The starting design was a helical minibinder of 94 residues, modelled against a chorismate mutase from Pirellulales.

Target sequence: MDAKETLDREFLEIRSRILDVASAMDRIQRADGDVADDPRMQKLNEAIRIAMSSDGHRAEKVQLLFSREYDEHWKEQFSLPSAT

Starting design: SLVEEIEEILNEIKKIAKEEGVEEALEEVRKEIERYKDNPKAFDILSYGSQEIYRKSKDPKIRLLFISLANIFENPPEGIGGFLFKIAKKILSN

Structure prediction before any mutation:
Amino acid sequence: MDAKETLDREFLEIRSRILDVASAMDRIQRADGDVADDPRMQKLNEAIRIAMSSDGHRAEKVQLLFSREYDEHWKEQFSLPSAT
Amino acid sequence: SLVEEIEEILNEIKKIAKEEGVEEALEEVRKEIERYKDNPKAFDILSYGSQEIYRKSKDPKIRLLFISLANIFENPPEGIGGFLFKIAKKILSN
């Protein structure tokens, strides 16, 4: 299936998801207070930037954005003491 | 150990995803969530182990699956079933 056929399949779904995001952002803006500096808002804005980019692997990059920082030594936190 | 047990489980999930498909792999994930639902330490191990597989894999399907699982396991188990469904739909459509 070529790109035009794929777009034909995905167009309304993507459009719907964009509308959902926009309306949620409008609700946040209408609410009392200001969350512009909230780290969660900053991550949401960066996720949108990634999604609109021309770079490959957008879904992977968004998931990585929301993941915790990897600790190469994480097993040491959960290993049983040698005297077990 | 719990770490070794979970590493074996994650490798089995990867094998199922490669050999049978993502939907079958996510069904196994659902079983493991239920198995460990009362053990927050196990979810941390599942999450870090998923990140490790993500970082080591070159297969785009496996990378997307395991970074997604890492995020799922990082969170408390409420509503995890809904996230598994959304991930399956997204990955199977791609």

The binder's third helix lay along the target's Arg68, Tyr70, Trp74 and Phe78, while its fourth met a target helix bearing Glu60, Gln63 and Leu64. Its first helix reached the target's Lys75 and Phe78. All structures and binding outcomes described here were computed, and none was measured.

## Mutant 1

Asp44Met with Ser68Met made the modelled interaction much weaker. Met44 still lay against the target's Phe78 but could not keep the aspartate's salt bridge to Arg68, which also lost its hydrogen bond from binder Ser47. Met68 touched the target's Gln63 without the serine's hydrogen bond. This pair alone could not show which loss mattered, and the starting design remained the baseline.

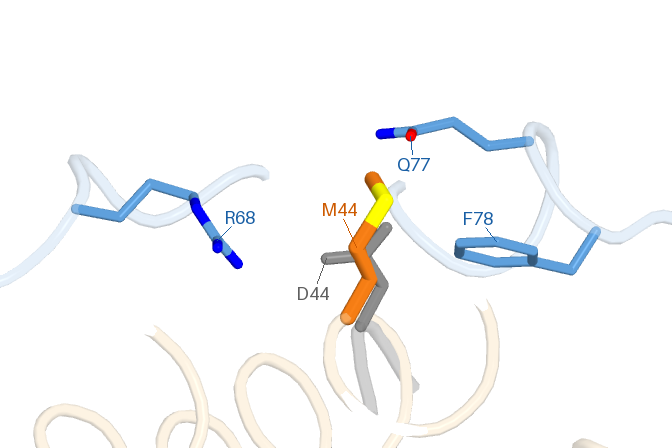
Asp44Met near target Arg68, Gln77 and Phe78, with the old side chain gray, the new one orange and target residues blue. Each close-up shows one of several predicted models, with close polar atoms joined by dashes; the discussion ignores those that don't recur across predictions.

## Mutant 2

Gly49Pro and Glu52Gln together were expected to hurt. Proline pressed against the target's Trp74, which glycine had only grazed. Gln52 hydrogen-bonded to the target's Tyr70 and Trp74 but, being neutral, gave up the salt bridge to Lys75. That loss, or proline's strain on the helix, may have outweighed the new contacts.

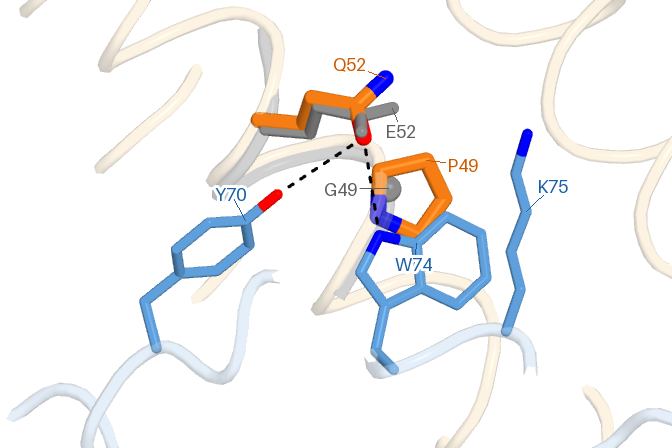
Glu52Gln and Gly49Pro beside target Tyr70, Trp74 and Lys75.

## Mutant 3

With Arg55Ala and Ser93Ala, the modelled interaction was essentially unchanged, and the baseline stood. Ala55 kept contact with the target's Tyr70 but lost the salt bridge to Glu72, suggesting that this ion pair contributed little. Binder position 93, in a loop, made no lasting contact in either form.

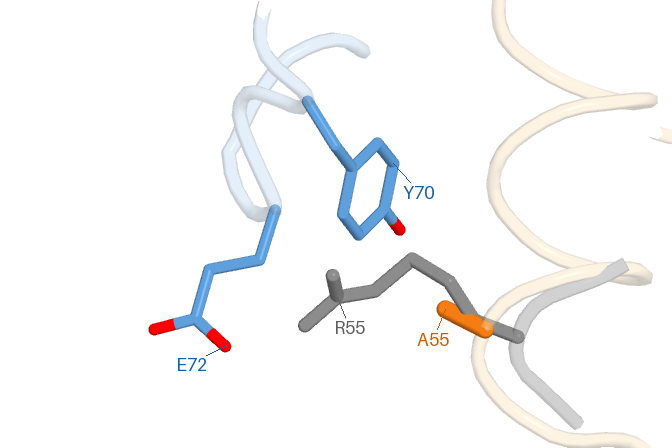
Arg55Ala with target Tyr70 and Glu72.

## Mutant 4

Ile45Arg plus Arg63Leu sharply weakened the modelled interaction. No reliable placement of the binder emerged, so explanations rested on the old contacts. Ile45 had nestled against the target's Trp74 and Phe78, and binder Arg63 had paired with the target's Glu60. Adding charge at an aromatic patch and removing it opposite an acid were both plausible causes.

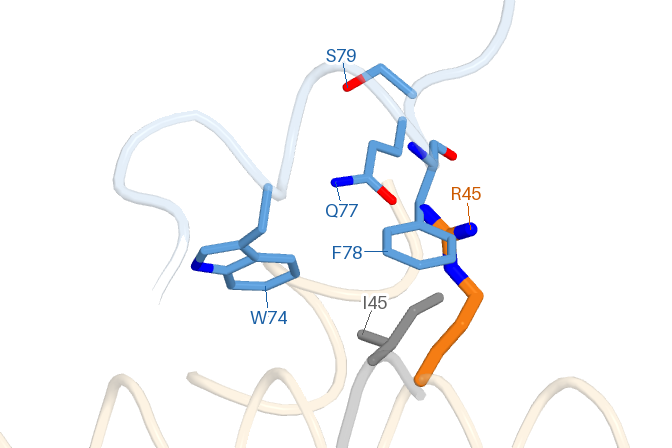
Ile45Arg, laid onto the earlier design's pose, near target Trp74, Gln77, Phe78 and Ser79.

## Mutant 5

The mutant carrying Tyr48Thr and Tyr54Arg was predicted to bind more weakly. Tyr48 had rested on the target's Arg68 and Trp74; the smaller threonine touched Tyr70 and Trp74 instead. Arg54 formed a salt bridge with the target's Glu60 but abandoned the tyrosine's hydrogen bond there and its packing against Glu60 and Leu64. The lost ring surfaces probably mattered more than the new ion pair.

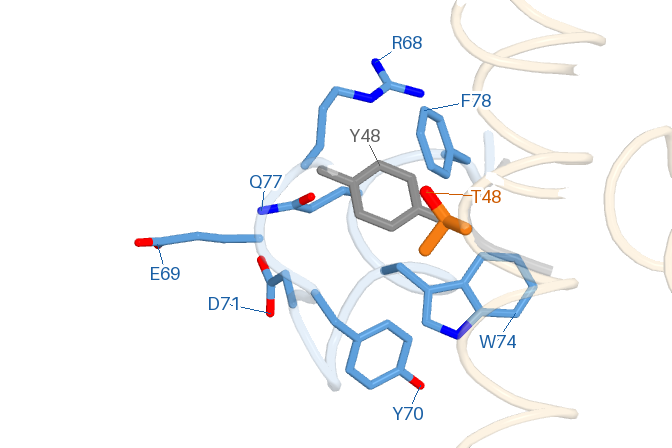
Tyr48Thr among target Arg68, Tyr70, Trp74 and Phe78.

## Mutant 6

Gln51Ala combined with Ser68His was expected to hurt badly. Ala51 still touched the target's Tyr70 but could not hydrogen-bond to the backbone of Arg68. His68, like methionine before it, leaned on the target's Gln63 without serine's hydrogen bond. That site possibly required a small polar group, although neither replacement was tested alone.

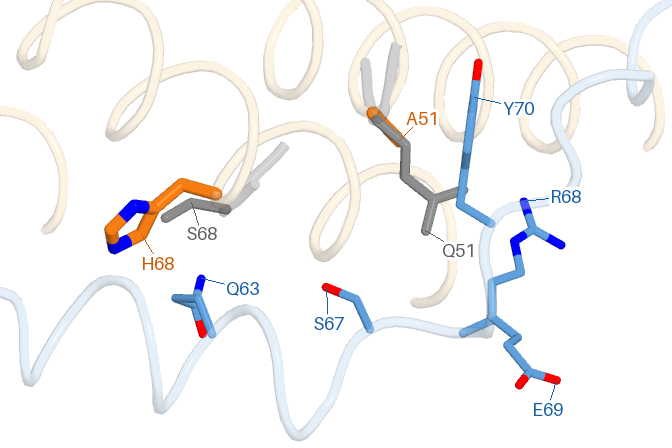
Gln51Ala and Ser68His near target Gln63, Arg68 and Tyr70.

## Mutant 7

After Val3Phe and Tyr48Asp, the modelled interaction became far weaker, and the binder's position was uncertain. Val3 had sat against the target's Lys75 and Phe78, where a larger ring might have crowded it. Aspartate could pair with the target's Arg68 in principle, but was a poor substitute for tyrosine's broad face beside Trp74.

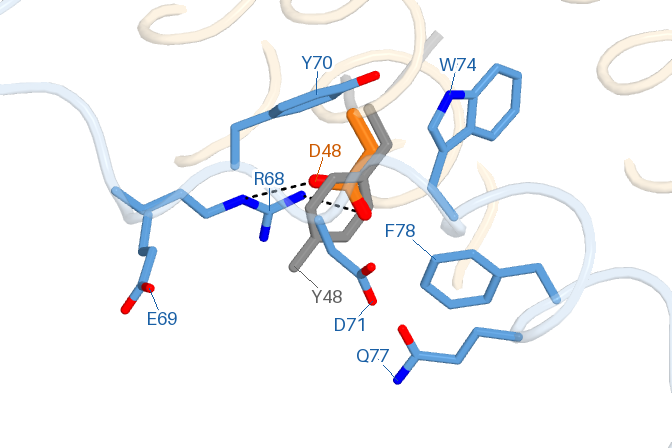
Tyr48Asp with target Arg68, Tyr70, Trp74 and Phe78.

## Mutant 8

Ile67Leu and Lys89Ile weakened the modelled interaction. Leu67 retained contact with the target's Gln63 and Leu64 and added Glu60, while binder position 89 stayed off the interface. However, binder Asn71 lost its hydrogen bond to the Gln63 backbone, gaining one to the target's Ser67, and binder Leu64 left the target's Ala59. The differently branched side chain may have unsettled its neighbours.

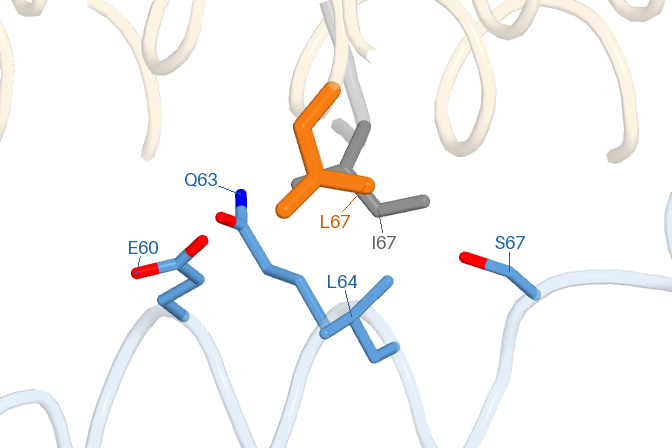
Ile67Leu against target Glu60, Gln63, Leu64 and Ser67.

## Mutant 9

Predicted binding fell steeply with Tyr48Ile and Lys90Leu. Yet Ile48 touched the target's Tyr70 and Phe78 as well as Arg68 and Trp74, and Leu90 newly reached its Ala59. The contacts offered little explanation, though binder Ser47 lost its hydrogen bond to the target's Arg68. Conceivably an aliphatic chain could not reproduce a flat ring's fit against arginine and tryptophan.

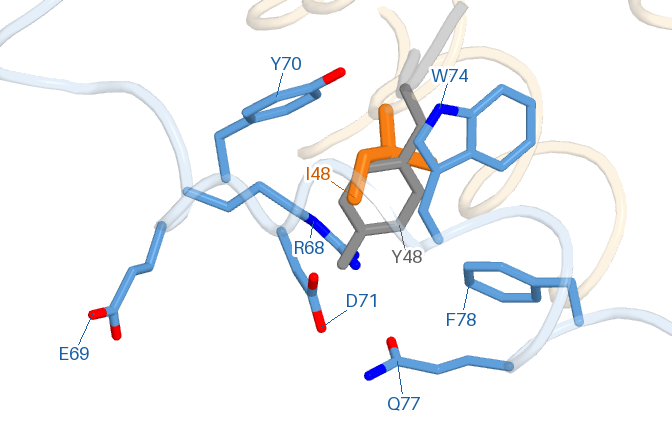
Tyr48Ile amid target Arg68, Tyr70, Trp74 and Phe78.

## Mutant 10

Glu74Ala with Ile80Glu made the modelled interaction stronger, and this mutant became the baseline. Binder Ala74 still touched the target's Arg68, without glutamate's hydrogen bond to its backbone, and binder Pro60 gained contact with the target's His57. Glu80, in the fifth helix, made no persistent target contact, nor had isoleucine. The contacts did not clearly explain the gain, and neither mutation could be credited alone.

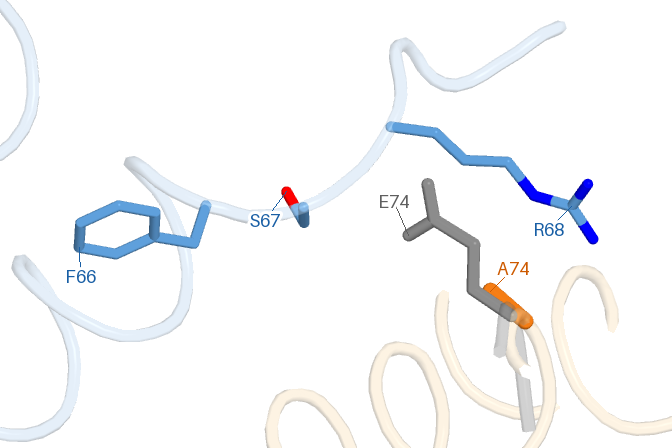
Glu74Ala beside target Phe66, Ser67 and Arg68.

## Mutant 11

Ser47Val and Lys90Arg were expected to help, and both were carried into the baseline. Valine exchanged serine's hydrogen bond to the target's Arg68 for packing against it. In the preceding baseline, Lys90 had formed a salt bridge with the target's Glu13 near Arg17; Arg90 lost that bridge and lay against Arg17 despite their like charges. Arginines can stack face to face, so better packing at either site may have repaid the polar losses.

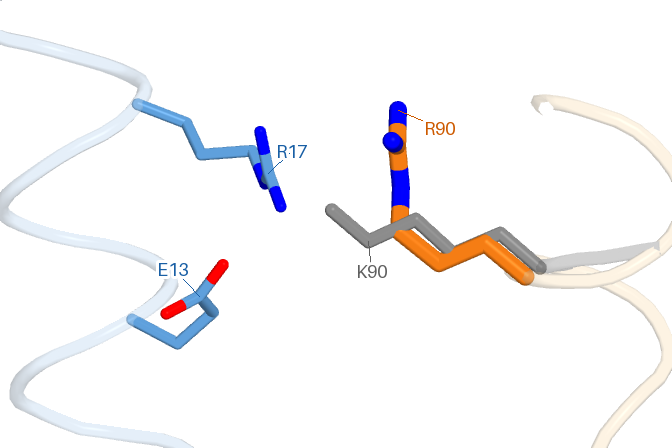
Lys90Arg with target Glu13 and Arg17.

## Mutant 12

Asp44Met and Lys86Gln left the modelled interaction about level and were not kept. Met44 again preserved contact with the target's Phe78 while forfeiting the Arg68 salt bridge; binder position 86 stayed clear of the target. This tolerance cast suspicion on Ser68Met in the first mutant, although the baseline had since changed.

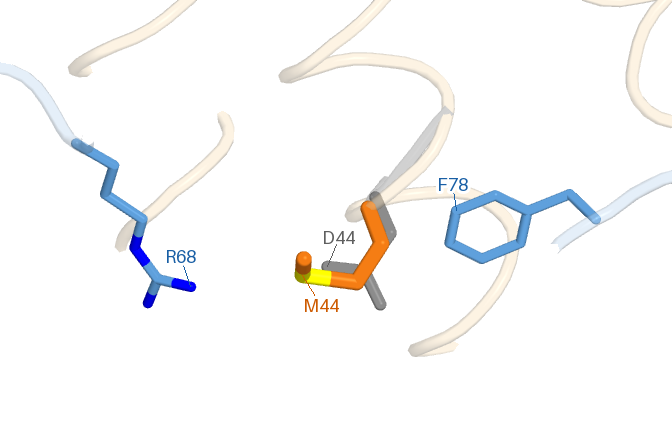
Asp44Met near target Arg68 and Phe78.

## Mutant 13

The pairing of Ile45Asp with Leu64Ala was expected to hurt severely. Asp45 held on to the target's Trp74 but not Phe78, and binder Ala64 lost leucine's contacts with the target's Ala59 and Glu60. The binder shifted, drawing its Val3, Asp44 and Tyr48 away from the target's Phe78. Hydrophobic support had apparently been weakened at both ends of the interface.

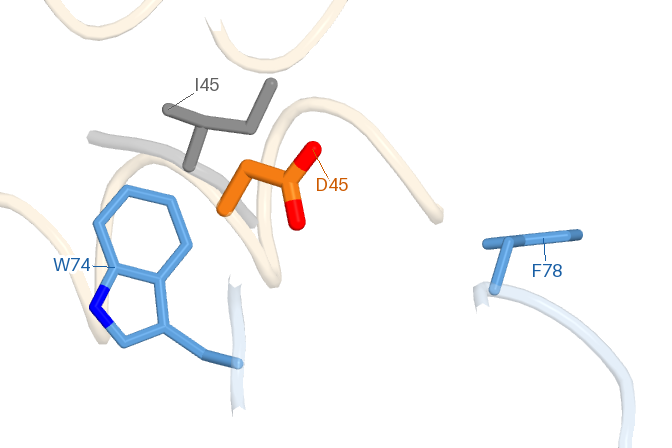
Ile45Asp beside target Trp74 and Phe78.

## Mutant 14

Asp44Met, now with Ser93Lys, made no appreciable difference to predicted binding, so the baseline stayed. Lys93 found no stable partner, and Met44 rested on the target's Phe78. The target's Arg68 lost its salt bridge and its packing with binder Val47 and Tyr48, but gained contact with binder Ala74, perhaps reflecting its flexibility.

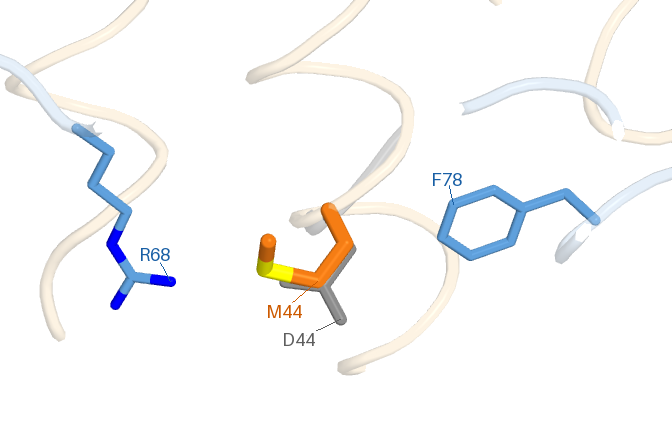
Asp44Met with target Arg68 and Phe78.

## Mutant 15

Neither a gain nor a loss was predicted for Asp44Met with Gly82Glu, and they were set aside. Binder position 82 remained off the interface. Met44 kept contact with the target's Phe78, while Arg68 parted from binder Tyr48. Once more, the aspartate's salt bridge seemed dispensable in this baseline.

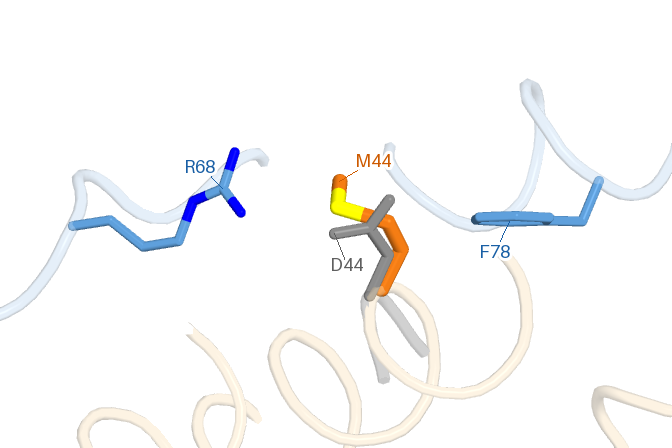
Asp44Met alongside target Arg68 and Phe78.

## Mutant 16

The modelled interaction grew weaker with Lys41Arg and Asn71Gln. Arg41 lay against the target's Phe78 as lysine had. Gln71 preserved asparagine's hydrogen bonding to the target's Gln63 and contact with Ser67, adding packing against Gln63. Binder Tyr54 slipped off the target's Leu64, but the contacts otherwise left the decline unexplained.

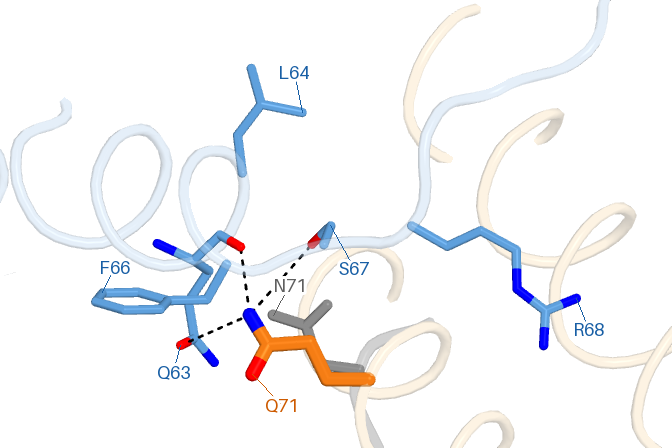
Asn71Gln near target Gln63, Leu64, Ser67 and Arg68.

## Mutant 17

Val47Ile together with Glu52Ile was expected to hurt. Ile47 touched the target's Arg68 much as valine had. Ile52 kept contact with the target's Tyr70 and added Trp74 but lost the Lys75 salt bridge, while binder Tyr48 left the target's Phe78 and hydrogen-bonded to Arg68. As with glutamine at this position, the missing negative charge was a plausible cause.

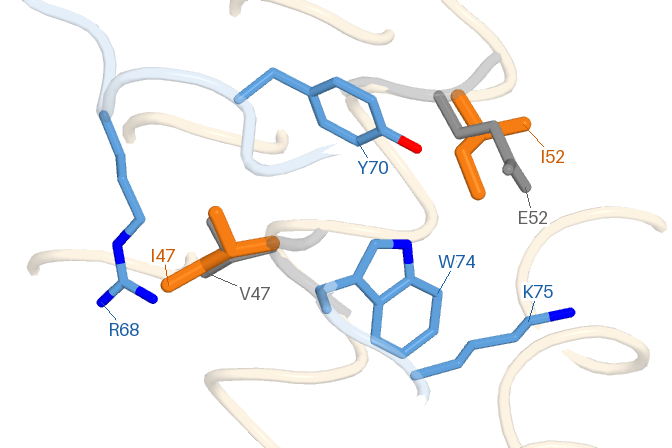
Glu52Ile and Val47Ile among target Arg68, Tyr70, Trp74 and Lys75.

## The final design and its target

The best design was mutant 11, carrying Ser47Val, Glu74Ala, Ile80Glu and Lys90Arg. Its pose was predicted with confidence, and its modelled interaction was far stronger than the starting design's.

Final design: SLVEEIEEILNEIKKIAKEEGVEEALEEVRKEIERYKDNPKAFDILVYGSQEIYRKSKDPKIRLLFISLANIFANPPEGEGGFLFKIAKRILSN

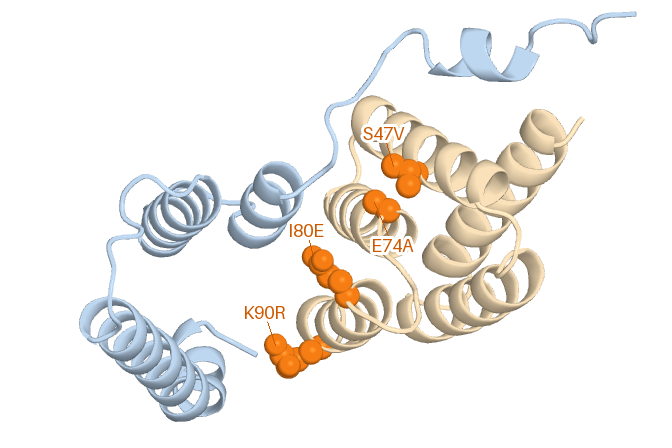
The final complex, with the target pale blue, the binder pale orange and side chains that differ from the start as orange spheres.

Because mutations came in pairs, preferences at single positions remained inferences. The predictions favored hydrophobic Ile45 and aromatic Tyr48 against the target's Trp74 and Phe78, with compact Val3 alongside and acidic Glu52 facing its Lys75. Along the target helix from Ala59 to Leu64, they favored the binder's aromatic Tyr54, basic Arg63 and aliphatic Leu64 and Ile67. Hydrogen bonds came from binder Ser68 and Asn71 to the target's Gln63, and from binder Gln51 to its Arg68 backbone.

Small nonpolar residues at binder positions 47 and 74 accompanied the predicted gains, along with Glu80 and Arg90, while the salt bridges from positions 44 and 55 appeared expendable. The changes to avoid, on these predictions, were charge at binder position 45, loss of the ring at 48, loss of the acid at 52 and bulk at 68.